The target is the sensory transduction protein regX3 from Oscillospiraceae.

Target sequence: MALPPREYELLLCLMRNKGQVLRREQLLDKVWGIDFEGGDRAVDGRIKVLRAALGPAGKQIRTVFKVGYKLEEGAHG

Starting nanobody, numbered sequentially along the chain: QVQLVESGGRLVQTGGSLRLSCAASGDTSSIDAMGWFRQAPGKEREFVAAILWSSGSAYYADSVAGRFTISRDNAKNTVALQMNSLKPEDTAIYYCAANVRLSSGRYRTYWGQGTQVTVSS

Predicted complex (target, then binder):
């Protein structure tokens, strides 16, 4: 499966905000923009695809219940 | 439009090192990030590494962390991937990707054509 542009853009958005929780609406605004035709749940589906594409590294993408998603930092030095 | 050209892929021995390079051309002023993906025979394309253009912050797939280093040269619009301690499972076509911020505020990803890396035992 080729990595669709949405999943790469989603990863980069999470990287720009590493360690911070991004609300679903923030992710929609930053990655999809105002004119997309998916429901608000499009983010959830793309996170699932991104996690699968990252393999073991996908575990660093955490779901924060009722809030959104964050990319965890590795061990802090 | 952004065009990406990868170079540096070749045959190397297990334990060896290799440096890949990717040059971006065209409308490069809005590049936000660049990165590398790879695809092994019979497998899906997987993320390898990415670097944010302005800050230089990098992120690596767990399978390459500690062995690969991504770096950028903003003046030349290039990104490089230094690959050390290569293993046969690193054999793949390596693809460069560039993430570009559009005037709308949305992002678009451009892909290169790939460069073959083969690691022999």
């Amino acid at each position: 499966m080729a990595l669709p542009p949405r999943e790469y853009e989603l990863l980069l958005c999470l990287m720009r905000n590493k360690g911070q929780v991004l609300r679903r609406e923030q992710l929609l605004d930053k990655v999809w923009g105002i004119d997309f035709e998916g429901g608000d749940r499009a983010v959830d589906g793309r996170i699932k695809v991104l996690r699968a594409a990252l393999g073991p590294a996908g575990k660093q993408i955490r779901t924060v219940f009722k809030v959104g998603y964050k990319l965890e930092e590795g061990a802090h030095g | 439009q952004v065009q990406l050209v990868e170079s540096g892929g070749r045959l190397v021995q297990t334990g060896g090192s290799l440096r890949l390079s990717c040059a971006a051309s065209g409308d490069t002023s809005s590049i936000d990030a660049m990165g590398w993906f790879r695809q092994a025979p019979g497998k899906e394309r997987e993320f390898v590494a990415a670097i944010l253009w302005s800050s230089g912050s990098a992120y690596y797939a767990d399978s390459v962390a500690g062995r690969f280093t991504i770096s950028r040269d903003n003046a030349k619009n290039t990104v490089a991937l230094q690959m050390n301690s290569l293993k046969p499972e690193d054999t793949a076509i390596y693809y460069c990707a560039a993430n570009v911020r559009l005037s709308s505020g949305r992002y678009r990803t451009y892909w290169g054509q790939g460069t073959q890396v083969t690691v022999s035992s």

Every structure here is computed, and every verdict on binding comes from a prediction about the interface, not a measurement.

## A33V + A58K

The binder's A33, in CDR1, rests against target L12, while A58, in CDR2, grazes target M15. What does enlarging both with A33V + A58K do?

Prediction: The pair is deleterious, and the starting design remains the current lead. The variant cannot be placed reliably on the target, and neither substitution can be blamed alone.

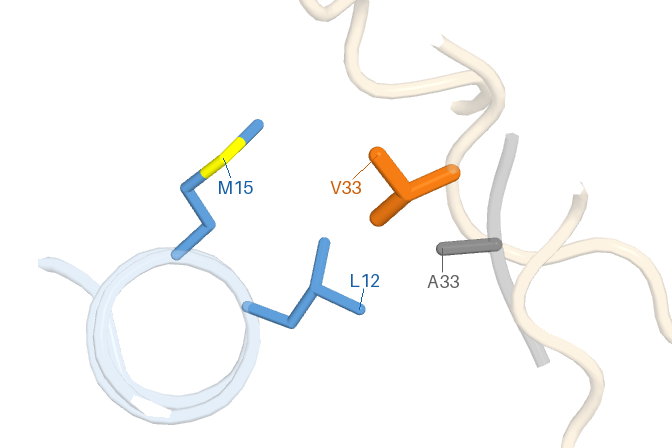
A33V is shown near target L12 and M15, with the old side chain gray, the new one orange and target residues blue. Here and below, any dashes link polar atoms that lie close in one sampled model; the text follows the consensus of the predictions, so the two can differ.

## N99L

In CDR3, N99 touches target L12 and hydrogen-bonds to target R16. How does the hydrophobic replacement N99L fare?

Prediction: N99L is deleterious, and its binding mode is uncertain. Leucine's side chain cannot make that hydrogen bond and may also crowd the site.

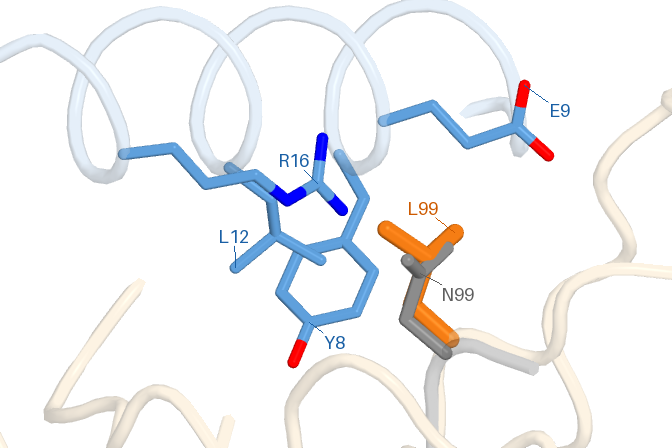
N99L is overlaid on the earlier pose, beside target Y8, E9, L12 and R16.

## R108Y

R108, also in CDR3, only brushes target E9. What happens with R108Y?

Prediction: The effect is deleterious, with no dependable pose. Losing a positive charge near E9 could matter, though so slight a contact explains little.

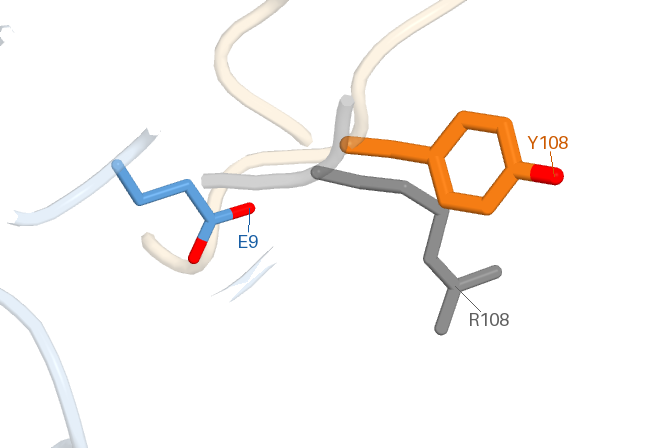
R108Y is shown with target E9.

## G35N + Y59H

The backbone of G35, in CDR1, hydrogen-bonds to target Y8. Y59, in CDR2, lies against target L11, M15, Q60 and L71, and hydrogen-bonds to Q60 and the A57 backbone. What follows from G35N + Y59H?

Prediction: This variant is beneficial and becomes the current lead. The pose shifts, leaving N35 without a consistent contact, while H59 touches target M15, K18, Q60 and L71 and hydrogen-bonds to K18 and Q60. In the binder's framework, E46 reaches target P56, and F47 gains contact with target A57 and a backbone hydrogen bond to L54, although some packing against target Y8 and L11 is lost. Histidine may suit this partly polar patch, but the credit belongs to the pair.

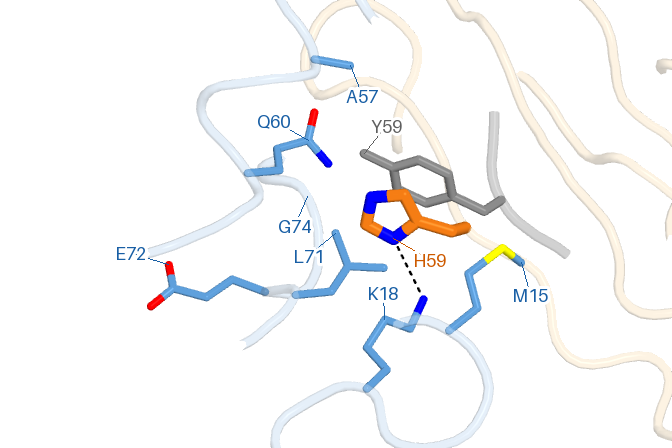
Y59H is shown among target residues including M15, K18, Q60 and L71.

## A33G + R108S

In the current lead, A33 lightly touches target Y8 and L12, and R108 has no lasting contact. What does trimming both with A33G + R108S do?

Prediction: Together they are strongly deleterious, and the modelled complex is unreliable. Such sparse contacts do not account for the drop.

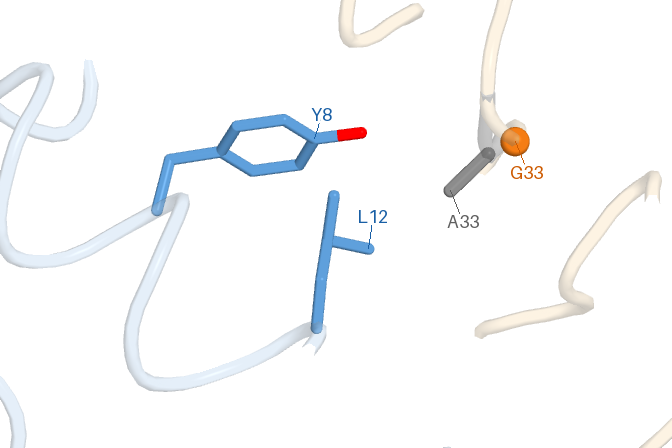
A33G is overlaid on the earlier pose, near target Y8 and L12.

## R108S

What about R108S alone, at that same CDR3 position with no regular target partner?

Prediction: It is deleterious, though less so than the pair, and the pose is again uncertain. Since tyrosine also fared worse here, arginine may contribute indirectly, through loop shape or overall charge.

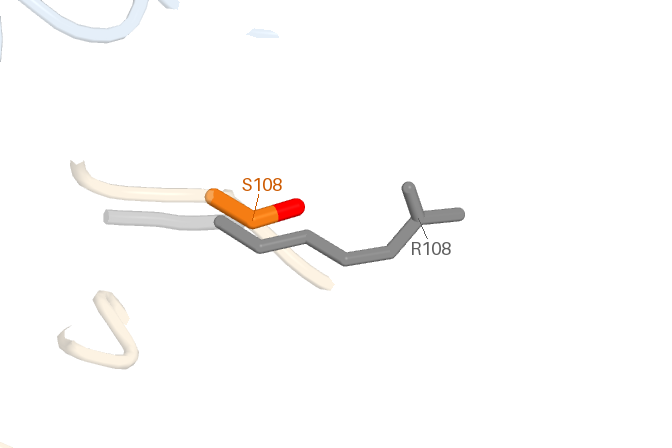
R108S is overlaid on the earlier pose, with no target residue close enough to draw.

## N99D

The binder's N99 now leans on target Y8. How does N99D, similar in shape but negatively charged, compare?

Prediction: A strongly deleterious result follows, with no trustworthy placement. A carboxylate may be costly to bury beside Y8, especially with the target's acidic E9 next in the helix.

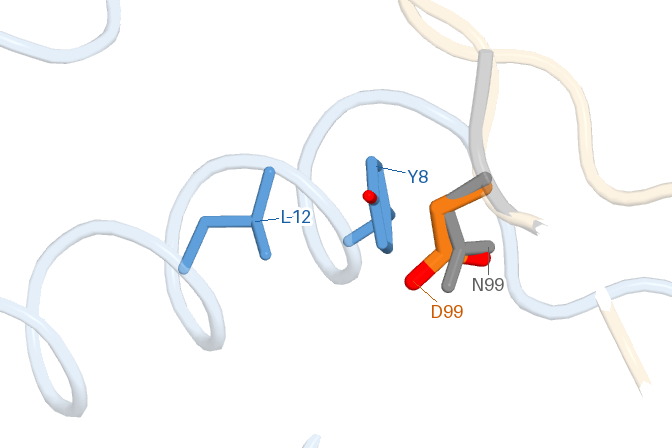
N99D is overlaid on the earlier pose, next to target Y8 and L12.

## R106W

R106, in CDR3, sits near another positive residue, target R6. What does exchanging that charge for an aromatic ring with R106W do?

Prediction: R106W is strongly deleterious and leaves the pose unresolved. Any relief from repulsion seems to be outweighed, perhaps because a bulky ring fits poorly at this charged edge.

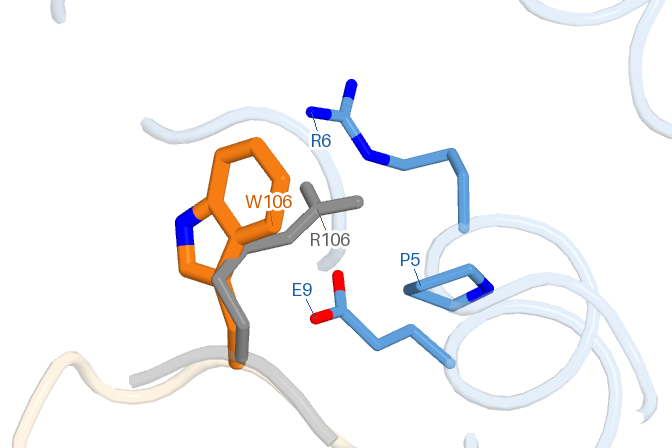
R106W is overlaid on the earlier pose, near target P5, R6 and E9.

## S57Y

S57, in CDR2, makes only glancing contact with target M15. How does the much larger side chain of S57Y fare?

Prediction: The substitution is deleterious. No reliable pose emerges, so crowding by the ring is only a guess.

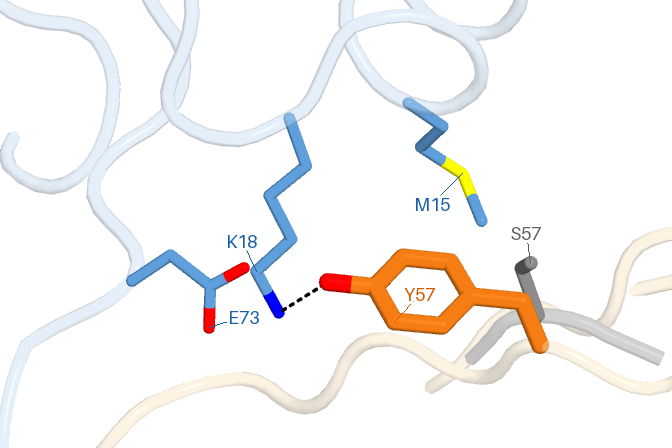
S57Y is shown with target M15, K18 and E73.

## D32V

D32, in CDR1, forms a salt bridge with target R16. What is the effect of D32V?

Prediction: Valine is strongly deleterious here, and the binder's position becomes doubtful. The likely reason is that R16 loses its oppositely charged partner.

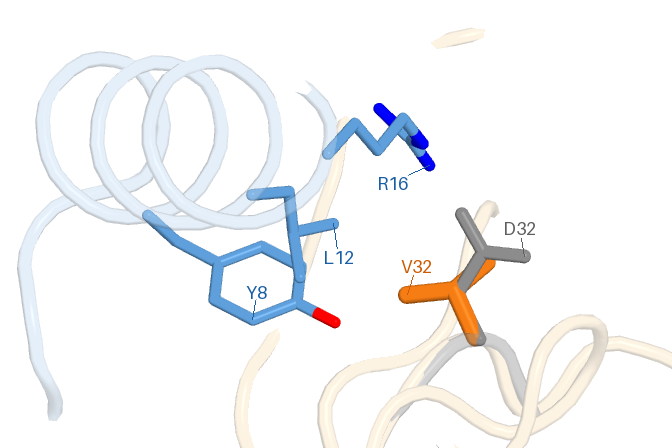
D32V is overlaid on the earlier pose, near target Y8, L12 and R16.

## Y107M

The CDR3 residue Y107 lies against target E9 and L12. What changes with the flexible, nonpolar side chain of Y107M?

Prediction: Y107M is neutral, so the current lead stays. M107 touches only E9, and binder R106 is no longer close to target R6. Reduced packing and reduced repulsion may roughly cancel.

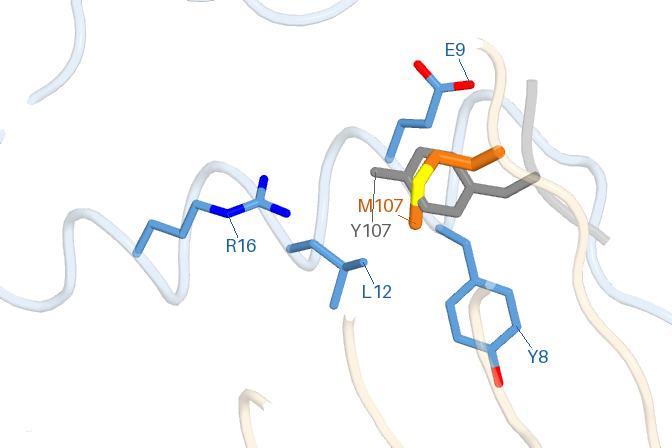
Y107M is shown with target Y8, E9, L12 and R16.

## A50S

A50, in CDR2, sits against target M15. What does adding a hydroxyl with A50S do?

Prediction: This small change is strongly deleterious, with no well-defined pose. A hydroxyl pressed against methionine would probably give up water without gaining a good hydrogen-bond partner.

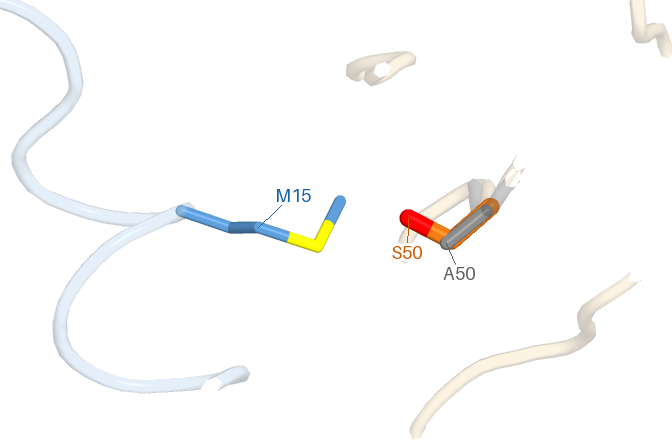
A50S is overlaid on the earlier pose, beside target M15.

## A58I + R106I

The backbone of binder A58 hydrogen-bonds to target K18, and binder R106 remains near target R6. How does A58I + R106I compare with the current lead?

Prediction: The two isoleucines are jointly deleterious. The pose is uncertain and their effects cannot be separated, though removing the charge at 106 again brings no evident gain.

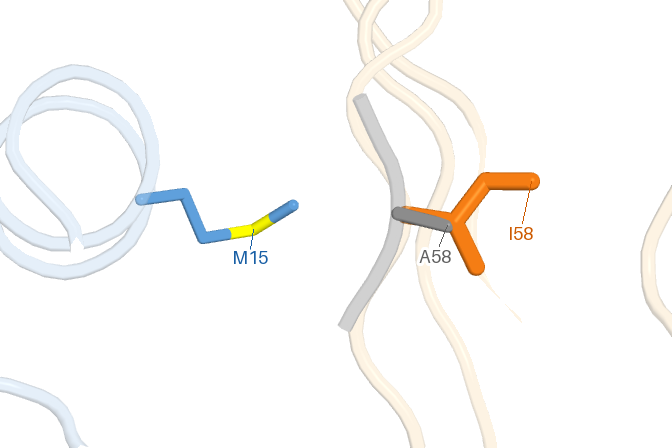
A58I is shown with target M15.

## L52H + T109K

L52, in CDR2, contacts target M15 and R16, while T109, in CDR3, skims target A2 and L3. What comes of L52H + T109K?

Prediction: The combination is strongly deleterious and cannot be positioned with confidence. Both substitutions bring more polar groups toward largely nonpolar partners, so either could be responsible.

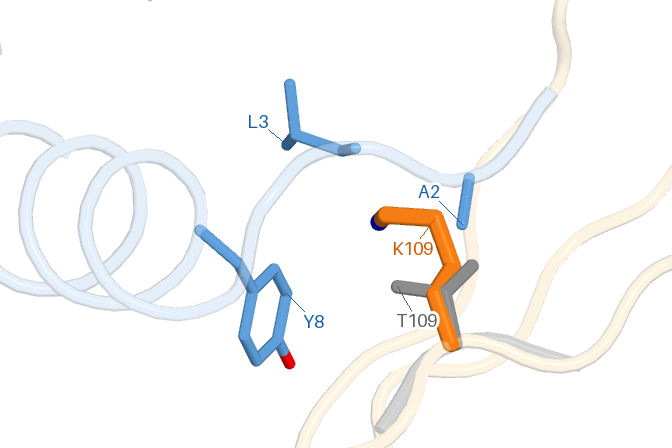
T109K is overlaid on the earlier pose, near target A2, L3 and Y8.

## N99G

The binder's N99 still rests against target Y8. What happens when N99G removes the side chain altogether?

Prediction: N99G is strongly beneficial and gives the new current lead. G99 hardly touches Y8, but binder R101 gains a salt bridge with target E9, L52 reaches target L12, and Y107 trades target L12 for P5. Binder R106 also loses its proximity to target R6. Given the leucine and aspartate results, extra room or backbone flexibility probably lets CDR3 settle better against the helix.

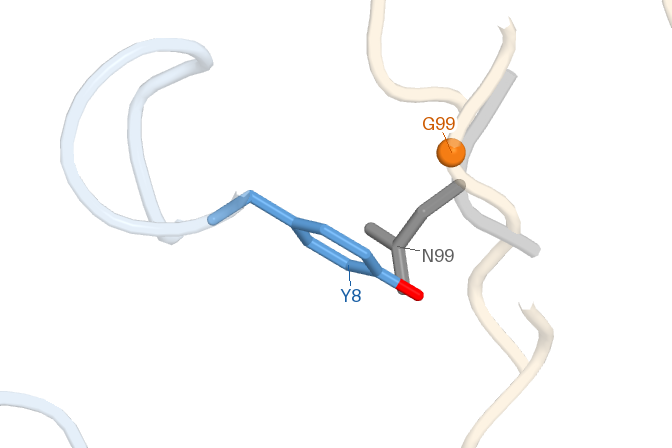
N99G is shown with target Y8.

## A58E + H59M

Binder A58 hydrogen-bonds through its backbone to target K18. H59 touches target M15, L71 and E73 and hydrogen-bonds to K18 and Q60. How does A58E + H59M fare?

Prediction: The outcome is strongly deleterious. E58 keeps the backbone bond, and M59 contacts target L11, M15, A57, Q60 and L71 but makes neither of histidine's hydrogen bonds. Framework contacts with target L54, P56 and Q60 are lost. Binder R106 gains a salt bridge with target E9, yet R101 and R106 approach like charges, target R16 and R6 respectively. Lost polar anchoring may explain the drop, though neither substitution is isolated.

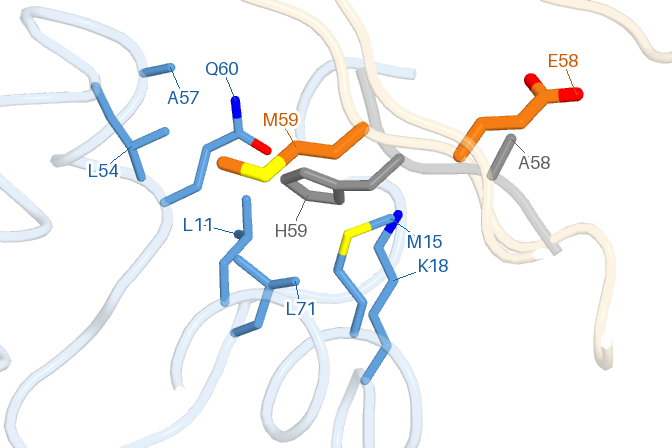
H59M and A58E are shown among target residues including M15, K18, Q60 and L71.

## Y107K

Binder Y107 now spans target P5, Y8 and E9. What does placing a positive charge beside E9 with Y107K do?

Prediction: Y107K is deleterious. K107 forms a salt bridge with E9, and binder T109 gains a hydrogen bond to the target L3 backbone. However, the packing of position 107 against P5 and Y8 disappears, as does the bridge from binder D32 to target R16. These losses apparently outweigh the new ion pair.

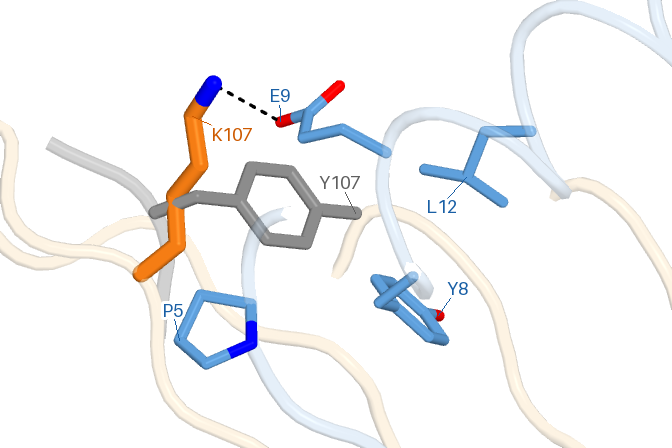
Y107K is shown with target P5, Y8, E9 and L12.

## D32W + T109F

Binder D32 pairs with target R16, and T109 nestles against target P5 and Y8. What do the two aromatic rings of D32W + T109F bring?

Prediction: They are strongly deleterious, and no credible pose results. Losing the salt bridge would fit the D32V result, but T109F may contribute too.

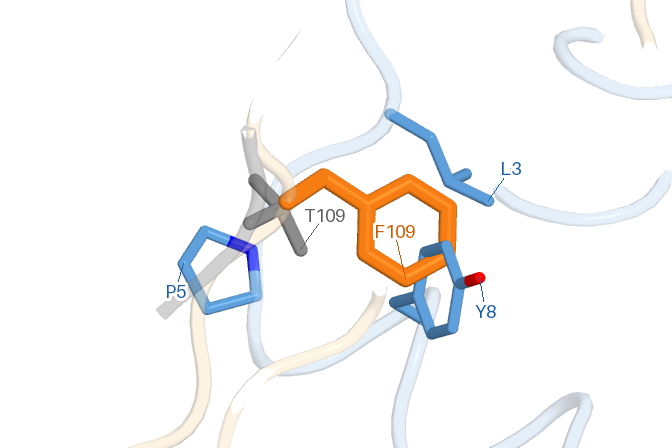
T109F is overlaid on the earlier pose, near target L3, P5 and Y8.

## A33G

In the current lead, binder A33 contacts target L12. What does A33G do on its own?

Prediction: A33G is beneficial and is carried forward. The backbones of binder G33 and A97 now hydrogen-bond to target Y8, T109 bonds to the target L3 backbone, and W111 touches target M1. Removing the methyl group may let Y8 sit closer to the binder's main chain. The earlier variant containing A33G also carried R108S and lacked N99G, so the effect may depend on its surroundings.

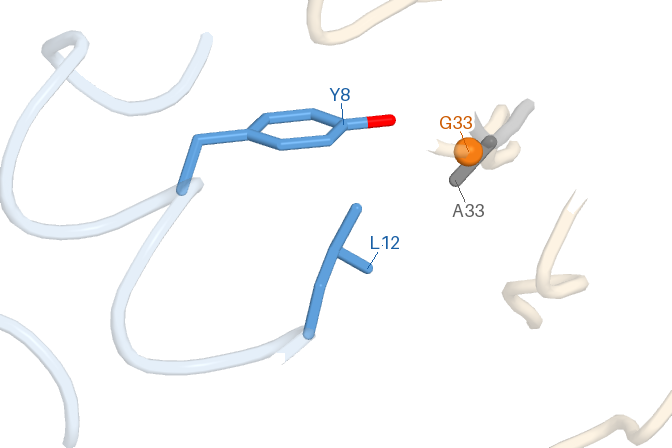
A33G is shown with target Y8 and L12.

## What the target asks of a binder

The best design carries A33G + G35N + Y59H + N99G. It has a confidently modelled interface and is predicted to bind far better than the starting nanobody.

Final sequence: QVQLVESGGRLVQTGGSLRLSCAASGDTSSIDGMNWFRQAPGKEREFVAAILWSSGSAHYADSVAGRFTISRDNAKNTVALQMNSLKPEDTAIYYCAAGVRLSSGRYRTYWGQGTQVTVSS

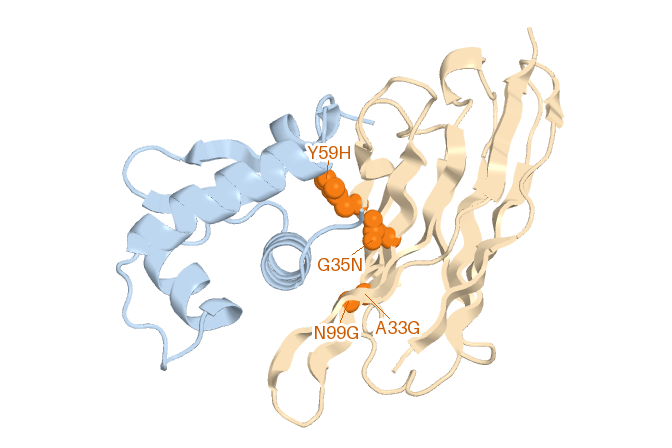
The final complex is shown with the target pale blue, the binder pale orange and side chains that differ from the start as orange spheres.

The predictions favor a binder that makes room for the target helix running from P5 to R16. Glycines at binder positions 33 and 99 seem to provide that room, and target Y8 ends up hydrogen-bonded to N35 and the backbones of G33 and A97. Nonpolar side chains suit the neighboring surface: binder A50 and L52 against target M15, and framework F47 against target L11, L54 and A57.

Around this core, the predictions favor specific polar partners: acidic D32 for target R16, basic R101 for target E9, and H59, introduced together with N35, for target K18 and Q60. Binder position 107 appears to need packing more than charge, with tyrosine retained and methionine tolerated in an earlier lead.

The models argue against leucine or aspartate at binder position 99, a hydroxyl at 50, tyrosine at 57, and giving up D32. They also favor keeping binder R106 and R108, even though neither has a direct contact in the final complex.